# A helical minibinder on an E2 ubiquitin-conjugating enzyme

The starting design was a 63-residue helical minibinder set against an N-terminal E2 ubiquitin-conjugating enzyme from Pancrustacea, whose sequence here may represent a single domain. All structures and binding effects are model predictions, and experiments might show something different.

Target sequence: MSSVGRSMSKLSPSERRLQKELMSLIREPPPGVVVDSDQGENLSLWTINMTGAEGTLYEGEHFTLQFKFSPKYPFDSPEVTFIGPNIPVHPHVYSNGHICLSILTDDWSPALSVQTVCLSIVSMLSSCKEKKRPPDNSFYVKTCNKNPKKTKWWYHDDTV

Starting binder: MSRRRLRRIFRRIRRIIRRHFGRRLRRYLERRLEEEEEAIRNGRNEGFSELFFFFLYLLFKFR

A model of the two together, with the target as the first chain:
């Protein structure tokens, strides 16, 4: 059998990029970052388990991140939130799991990846000197749930 | 960029890594940083790796 019919790829360029990133992350995960064992075949929705780094306020704590990707990824940033029962208490992490981190908004670049975002979040947690919620946590949680895109404008962190 | 400035940048990133990460993640990041430095030294035309931008982010964050 010598048919050279091209295998019909059903994956978009975004999905091909995500497939490569997922396989790389599974094969060579950074310490403390692991794709959830229940990760399905839906490339637009990832679940990643993260362990607080040794020597930090979060040592031994376990967190779960959810990544949602638009069809324009990597030109659109992923939507990244902490989910589940263990949302870290941090000045840039809201109690609903939303994360105030500039690379997820204004500083996103298509050269970044899920791995670099995970490492950036580990870095954010590792640099924490005091566990507290953002000062506007109650207001943000109430308003963000109703207007998620407008909430991005409100909570941009100009310090990063 | 001069070789002298590049060495200073990598030395500063290495110091940040040692100060802000525990042993396992520090060792991982130092290995990956060394790989980036070697790739640049060997003149590879791969463009910037995804971790190169993470290392630049560290410089910005920990000025």
């Amino acid at each position: 059998m010598s048919s050279v019919g091209r295998s019909m790829s059903k994956l978009s360029p975004s999905e091909r990029r995500l497939q490569k990133e997922l396989m790389s992350l599974i094969r060579e995960p950074p310490p403390g970052v692991v794709v959830d064992s229940d990760q399905g075949e839906n490339l637009s929705l990832w679940t990643i388990n993260m362990t607080g780094a040794e020597g930090t306020l979060y040592e031994g704590e376990h967190f779960t991140l959810q990544f949602k990707f638009s069809p324009k990824y990597p030109f659109d940033s992923p939507e990244v939130t902490f989910i589940g029962p263990n949302i870290p208490v941090h000045p840039h992490v809201y109690s609903n799991g939303h994360i105030c981190l500039s690379i997820l908004t204004d500083d996103w670049s298509p050269a970044l990846s899920v791995q670099t975002v995970c490492l950036s979040i580990v870095s954010m947690l590792s640099s924490c000197k005091e566990k507290k919620r953002p000062p506007d946590n109650s207001f943000y949680v109430k308003t963000c749930n109703k207007n998620p895109k407008k909430t991005k404008w409100w909570y941009h962190d100009d310090t990063v | 960029m001069s070789r002298r400035r590049l060495r200073r940048i990598f030395r500063r990133i290495r110091r940040i890594i040692r100060r802000h990460f525990g042993r396992r993640l520090r060792r991982y990041l130092e290995r990956r940083l060394e790989e980036e430095e070697e790739a640049i030294r060997n003149g590879r035309n791969e463009g910037f790796s995804e971790l190169f931008f993470f290392f630049l982010y560290l410089l910005f964050k920990f000025r």

The binder's helix 3, from E50 to F62, lay along the target helix spanning Q115 to S127 and reached the adjoining loop at A111 to S113. Binder helix 2 brought R24, L25 and Y28 to a target loop containing P30 and P31. Each round mutated the template, meaning the best design so far, and was compared with it.

## Helix 3 and the target helix

Round 1 combined F54R+L58T. F54 had rested on target T116, L119, S120 and S123, while L58 only grazed S123. The predicted effect was negative, and the variant could not be placed reliably. A charged group probably suited the surface around L119 poorly, although L58T may have contributed.

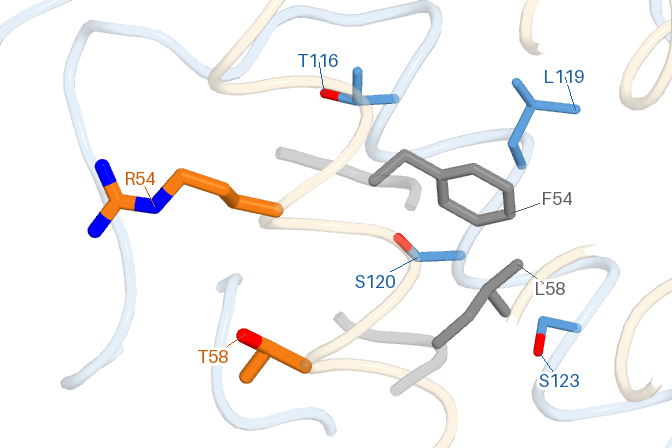
F54R+L58T laid onto the template's pose near T116, L119, S120 and S123, with old side chains gray, new ones orange and target residues blue. Throughout, dashed lines are the polar contacts of just the one model drawn; the text goes by what most predictions agree on, which may be fewer bonds.

Round 2 introduced F53K+K61R. F53 had covered target A111 and L112, and K61 had hydrogen-bonded to S127 and the backbone of S123. The variant ranked lower, with an uncertain binding mode. Either a charge beside the nonpolar loop residues or arginine's bulkier tip could have been responsible.

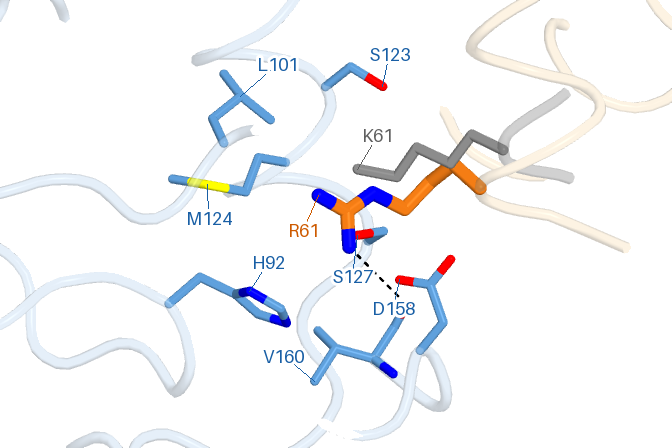
K61R with target S123, M124 and S127.

## Helix 2 and the loop before it

In round 3, L25Y enlarged a side chain that touched target P31. The ranking hardly moved. Tyrosine hydrogen-bonded to the P31 backbone and extended the packing to target A53, L119 and V122, but binder E50 and F62 lost packing on T116 and S127. These changes may have offset each other.

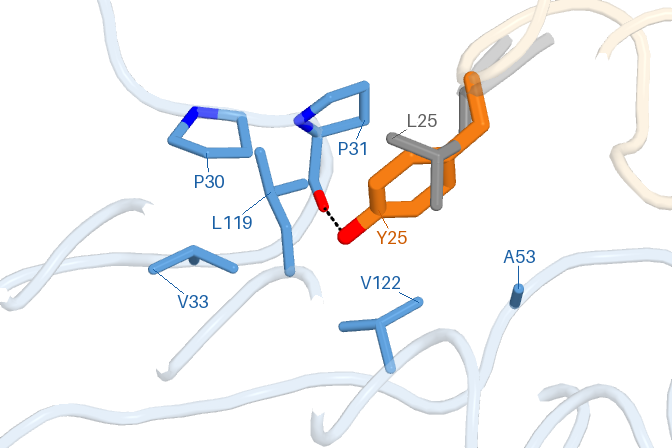
L25Y among target P31, A53, L119 and V122.

Round 4 made Y28M, replacing a ring that lay on target P30 and P31 and hydrogen-bonded to Q115. This variant was expected to be a weaker binder, and its position was unresolved. Aromatic faces stack well on proline rings, an arrangement that flexible methionine probably could not reproduce.

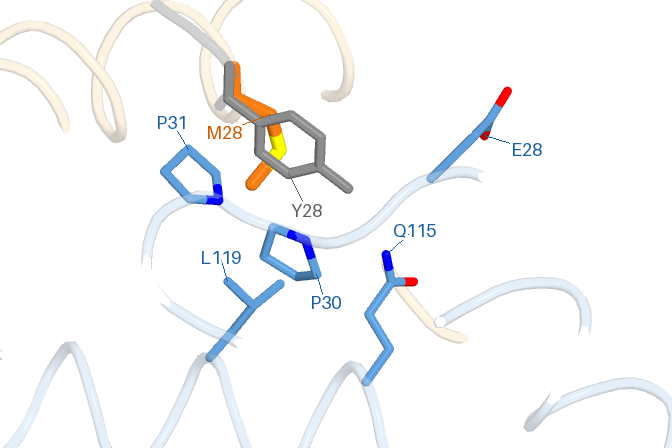
Y28M beside target P30, P31 and Q115.

F21D, in round 5, changed a loop residue that leaned on target S123. Predicted binding stayed about level. D21 touched target T56, formed a salt bridge with K129 and made a backbone hydrogen bond with S126. Binder H20 took over contact with S123, while L29 left L119 and K61 lost its bond to S127. The loop apparently traded one set of contacts for an equally useful one.

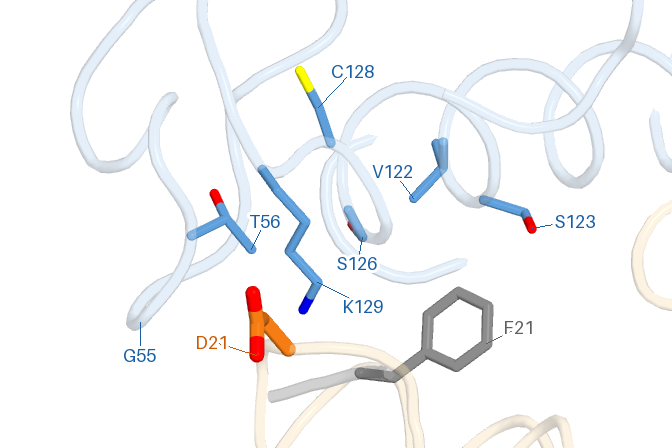
F21D near target T56, S123, S126 and K129.

## Along helix 3

Round 6 paired F54N+K61A, altering both the ring over target T116, L119, S120 and S123 and the lysine bonded to S123 and S127. The result was a predicted loss, with no dependable placement. Both replacements were smaller and plausibly left the target helix poorly covered, but their effects could not be separated.

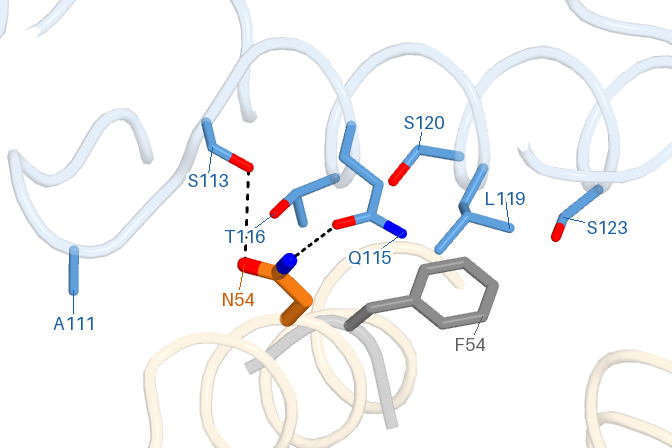
F54N facing target T116, L119, S120 and S123.

Round 7 tested E50D+F62Y. E50 had hydrogen-bonded to target S113 and packed against it and T116, while F62 sat on S127. The predicted effect was neutral. D50 still touched S113 and made a backbone hydrogen bond to T116, whereas Y62 merely brushed S123 and S127. Binder L51 settled onto L119 and K61 gained a bond to S123, so both ends of this contact stretch seemed adaptable.

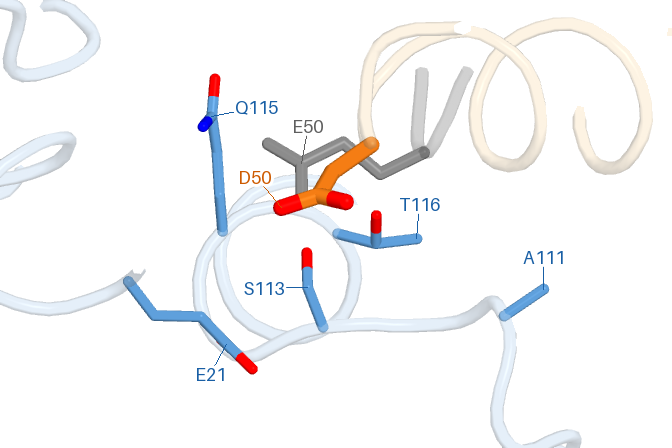
E50D near target S113, Q115 and T116.

Round 8 brought L51S, at a leucine in only marginal contact with target Q115, T116 and L119. It ranked lower, and no trustworthy pose emerged. Such light contacts do not explain the loss, though leucine may have supported the binder's fold or shielded the neighboring interface from water.

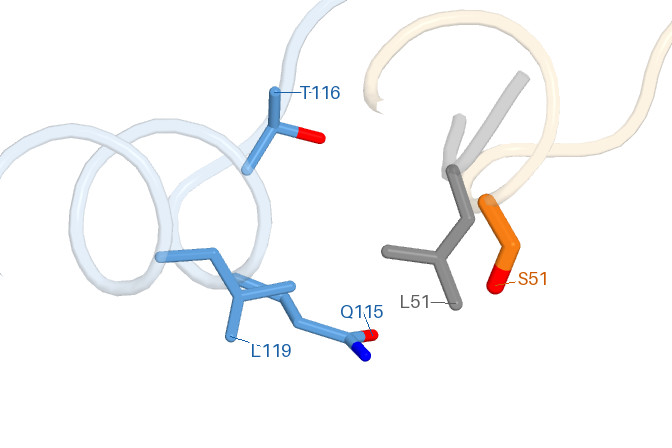
L51S opposite target Q115, T116 and L119.

## The target's proline pair

In round 9, Y28P replaced the tyrosine that spanned target P30, P31 and Q115. A weaker binder was predicted, with its orientation left in doubt. Proline has no aromatic face and no backbone NH, so it probably both removed the stacking and disturbed helix 2.

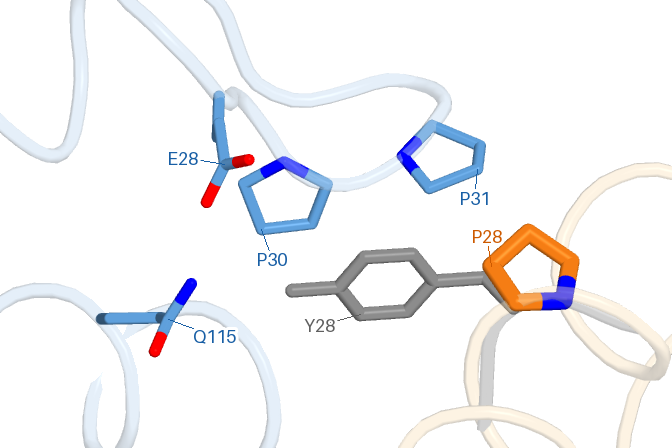
Y28P laid onto the template's pose beside target P30, P31 and Q115.

Round 10 made Y28F, removing just the hydroxyl from the residue that bonded to target Q115 and covered the prolines. There was no appreciable change in rank. F28 stayed on P30 and P31, binder R32 formed a salt bridge with target E28, and E50 bonded to Q115 while losing its packing on T116. Taken with the methionine and proline variants, this suggested that the ring mattered more than its hydrogen bond.

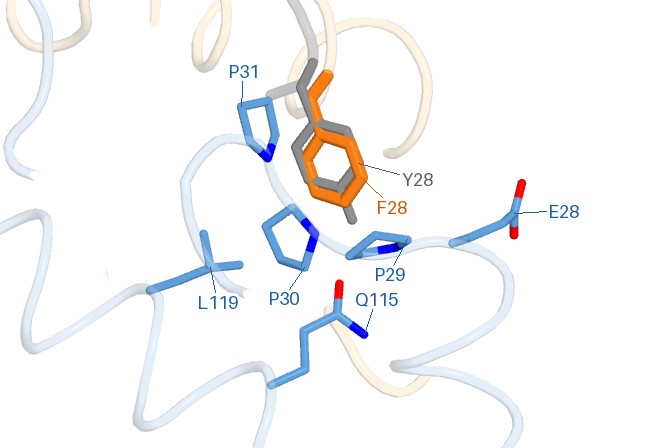
F28, from the Y28F mutation, with target E28, P30, P31 and Q115.

## Helix 3 and its flanking contacts

Round 11 tried F53S, at the ring covering target A111 and L112. The variant was expected to bind about as well as the template. Serine scarcely reached either residue, and E50 lost its packing on T116. The ring therefore appeared dispensable, despite looking like a useful hydrophobic contact.

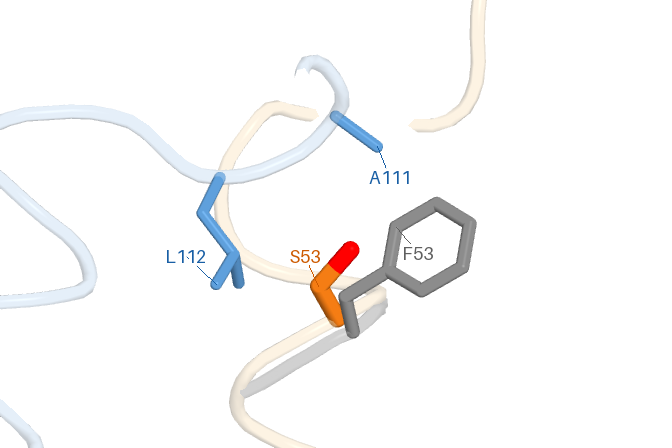
F53S beside target A111 and L112.

Y57N followed in round 12, changing a tyrosine that rested on target S120. The predicted effect was negative, and the complex could not be modelled with confidence. Asparagine is short, polar and a poor helix former, so it may have weakened both the packing and helix 3. The starting design was still the template.

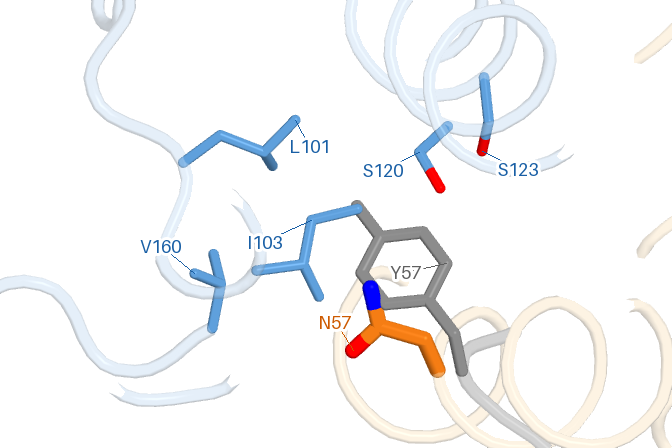
Y57N near target L101, I103 and S120.

In round 13, K61L replaced the lysine that hydrogen-bonded to target S127 and the S123 backbone. It brought a large predicted gain and became the template. L61 packed on S123, M124 and S127. Binder R32 gained a bond to Q115, while L29 and E50 lost packing on L119 and T116. Leucine probably covered the surface around M124 without the cost of pulling a charge out of water. A serine-rich patch, it seemed, did not need a polar partner.

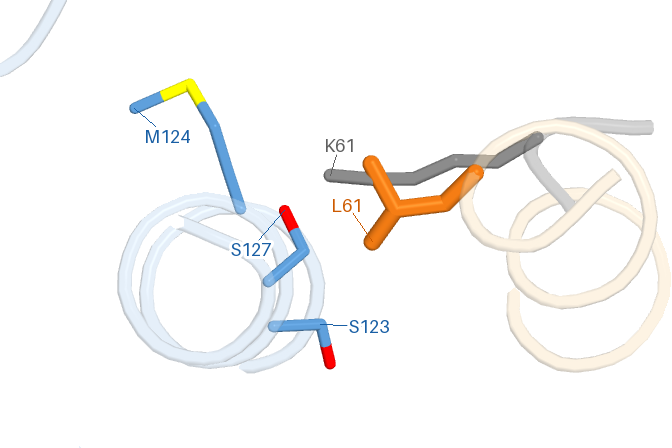
K61L against target S123, M124 and S127.

Round 14 applied F54M to this template, in which F54 lay across target L119, S120 and S123. The variant ranked far lower. Methionine packed on T116 and L119 but not on the serines, and L61 lost its packing on S127. This single mutation suggested that hydrophobicity alone was insufficient, and that the broad, rigid ring helped seat helix 3.

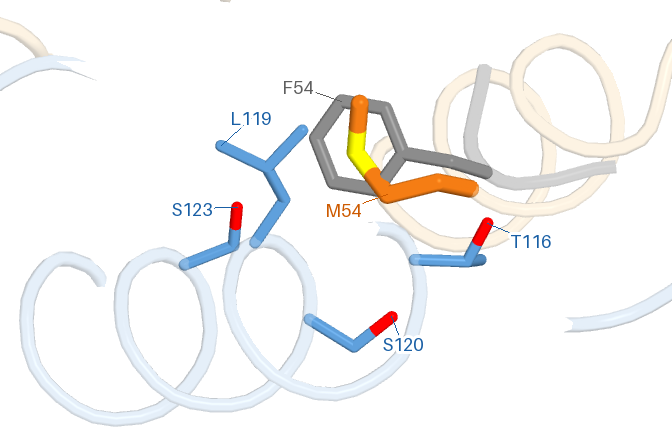
F54M over target T116, L119, S120 and S123.

Round 15 made L61A, trimming the leucine that touched target S123, M124 and S127. The variant was expected to be a much weaker binder. Alanine kept only a faint contact with S127, and binder Y28 and R32 lost their contacts with L119 and Q115. Since alanine is also uncharged, leucine's advantage probably came from filling the space, beyond simply removing lysine's charge.

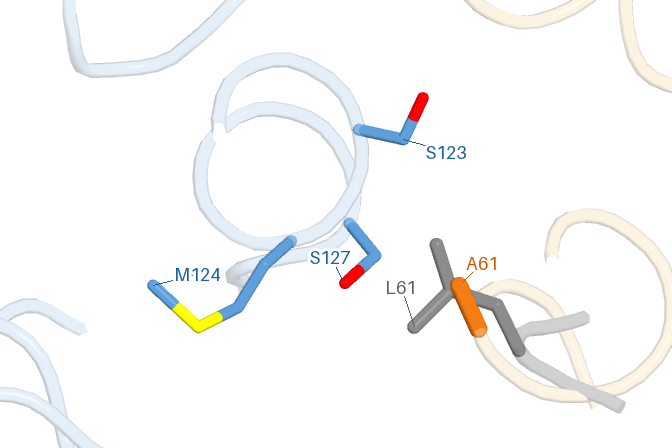
L61A opposite target S123, M124 and S127.

Round 16 joined F54S+F62L, replacing the ring on target L119, S120 and S123 and the ring on S127. A large predicted loss followed, and the variant found no convincing pose. This fitted the other results at binder position 54, although a contribution from F62L could not be excluded.

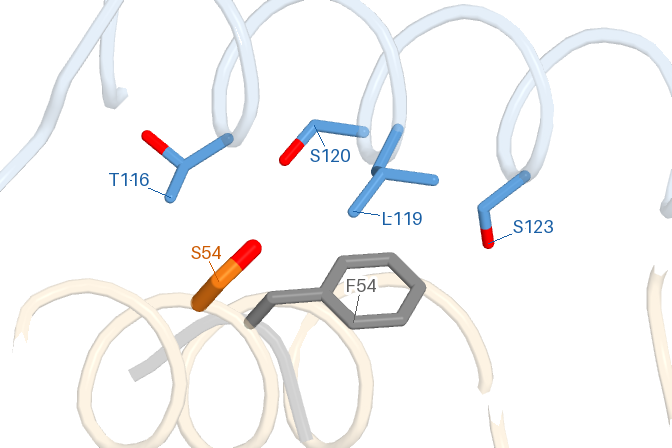
F54S facing target L119, S120 and S123.

Round 17 combined R23H+L61I. Binder R23 had barely reached target E54, whereas L61 packed on S123, M124 and S127. This pair ranked lower. H23 remained just as peripheral, but I61 packed only on S123, and R32 lost its bond to Q115. Isoleucine branches closer to the backbone, which may have spoiled the fit, though it was not tested alone.

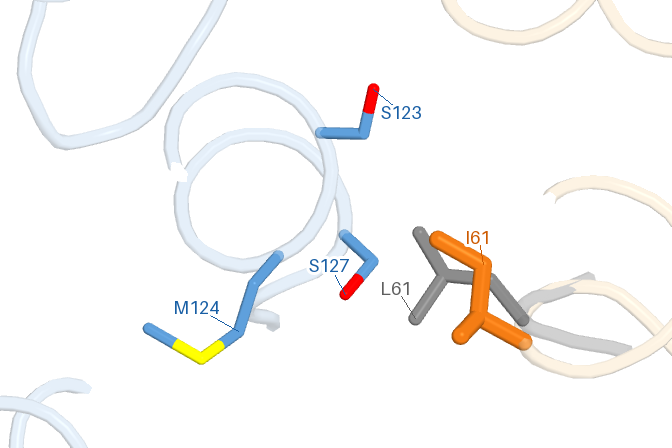
L61I beside target S123, M124 and S127.

Round 18 introduced L51F+Y57F. L51 had only skimmed target Q115, T116 and L119, while Y57 in this template packed on L101 and S120. The predicted effect was positive, and both mutations were kept. F51 packed on Q115 and L119, and F57 retained the tyrosine's contacts. E50 and F54 regained T116, while R32 lost its bond to Q115. Fuller packing at position 51 or a less polar ring beside L101 could explain the gain, but neither mutation was isolated.

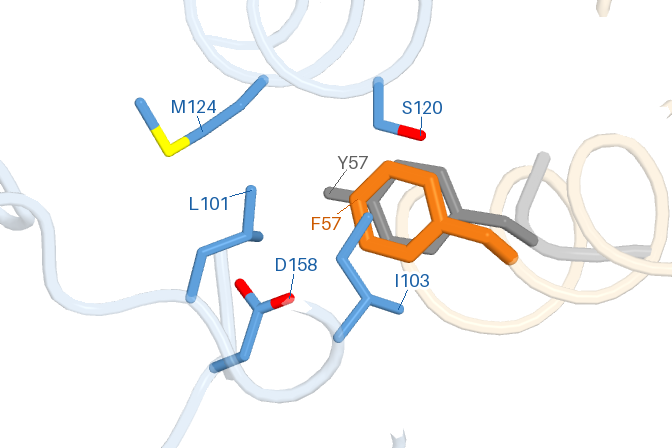
Y57F near target L101, I103 and S120.

## The assembled interface

The best design carried L51F+Y57F+K61L. It ranked far higher than the starting design, and its interface was predicted with confidence.

Final binder: MSRRRLRRIFRRIRRIIRRHFGRRLRRYLERRLEEEEEAIRNGRNEGFSEFFFFFLFLLFLFR

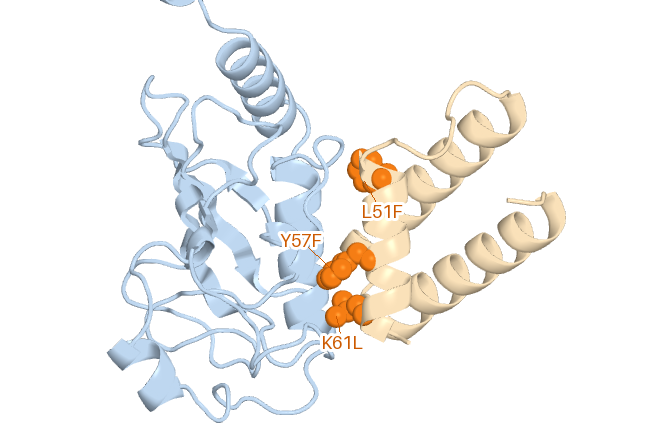
The whole final complex, with the target pale blue, the binder pale orange and side chains that differ from the start as orange spheres.

The predictions favored a continuous nonpolar face laid along the target helix from Q115 to S127. Its clearest requirements were phenylalanine at binder position 54, over target T116, L119 and S120, and leucine at 61, against S123, M124 and S127. Large nonpolar side chains were also preferred at 51, facing Q115 and L119, and at 57, facing L101 and S120, with phenylalanine at both the best combination tried. On helix 2, position 28 called for an aromatic ring over target P30 and P31, either tyrosine or phenylalanine.

Binder positions 21, 25, 50, 53 and 62 accepted certain replacements, and the new polar contacts in those variants brought no net predicted gain. The models argued against small polar residues at 51, 54 and 57, methionine at 28 or 54, proline at 28, and lysine or alanine at 61. Arginine at 54 and arginine or isoleucine at 61 were also disfavored, though only in paired mutations. On this target, well-fitted nonpolar packing was predicted to count for more than additional hydrogen bonds.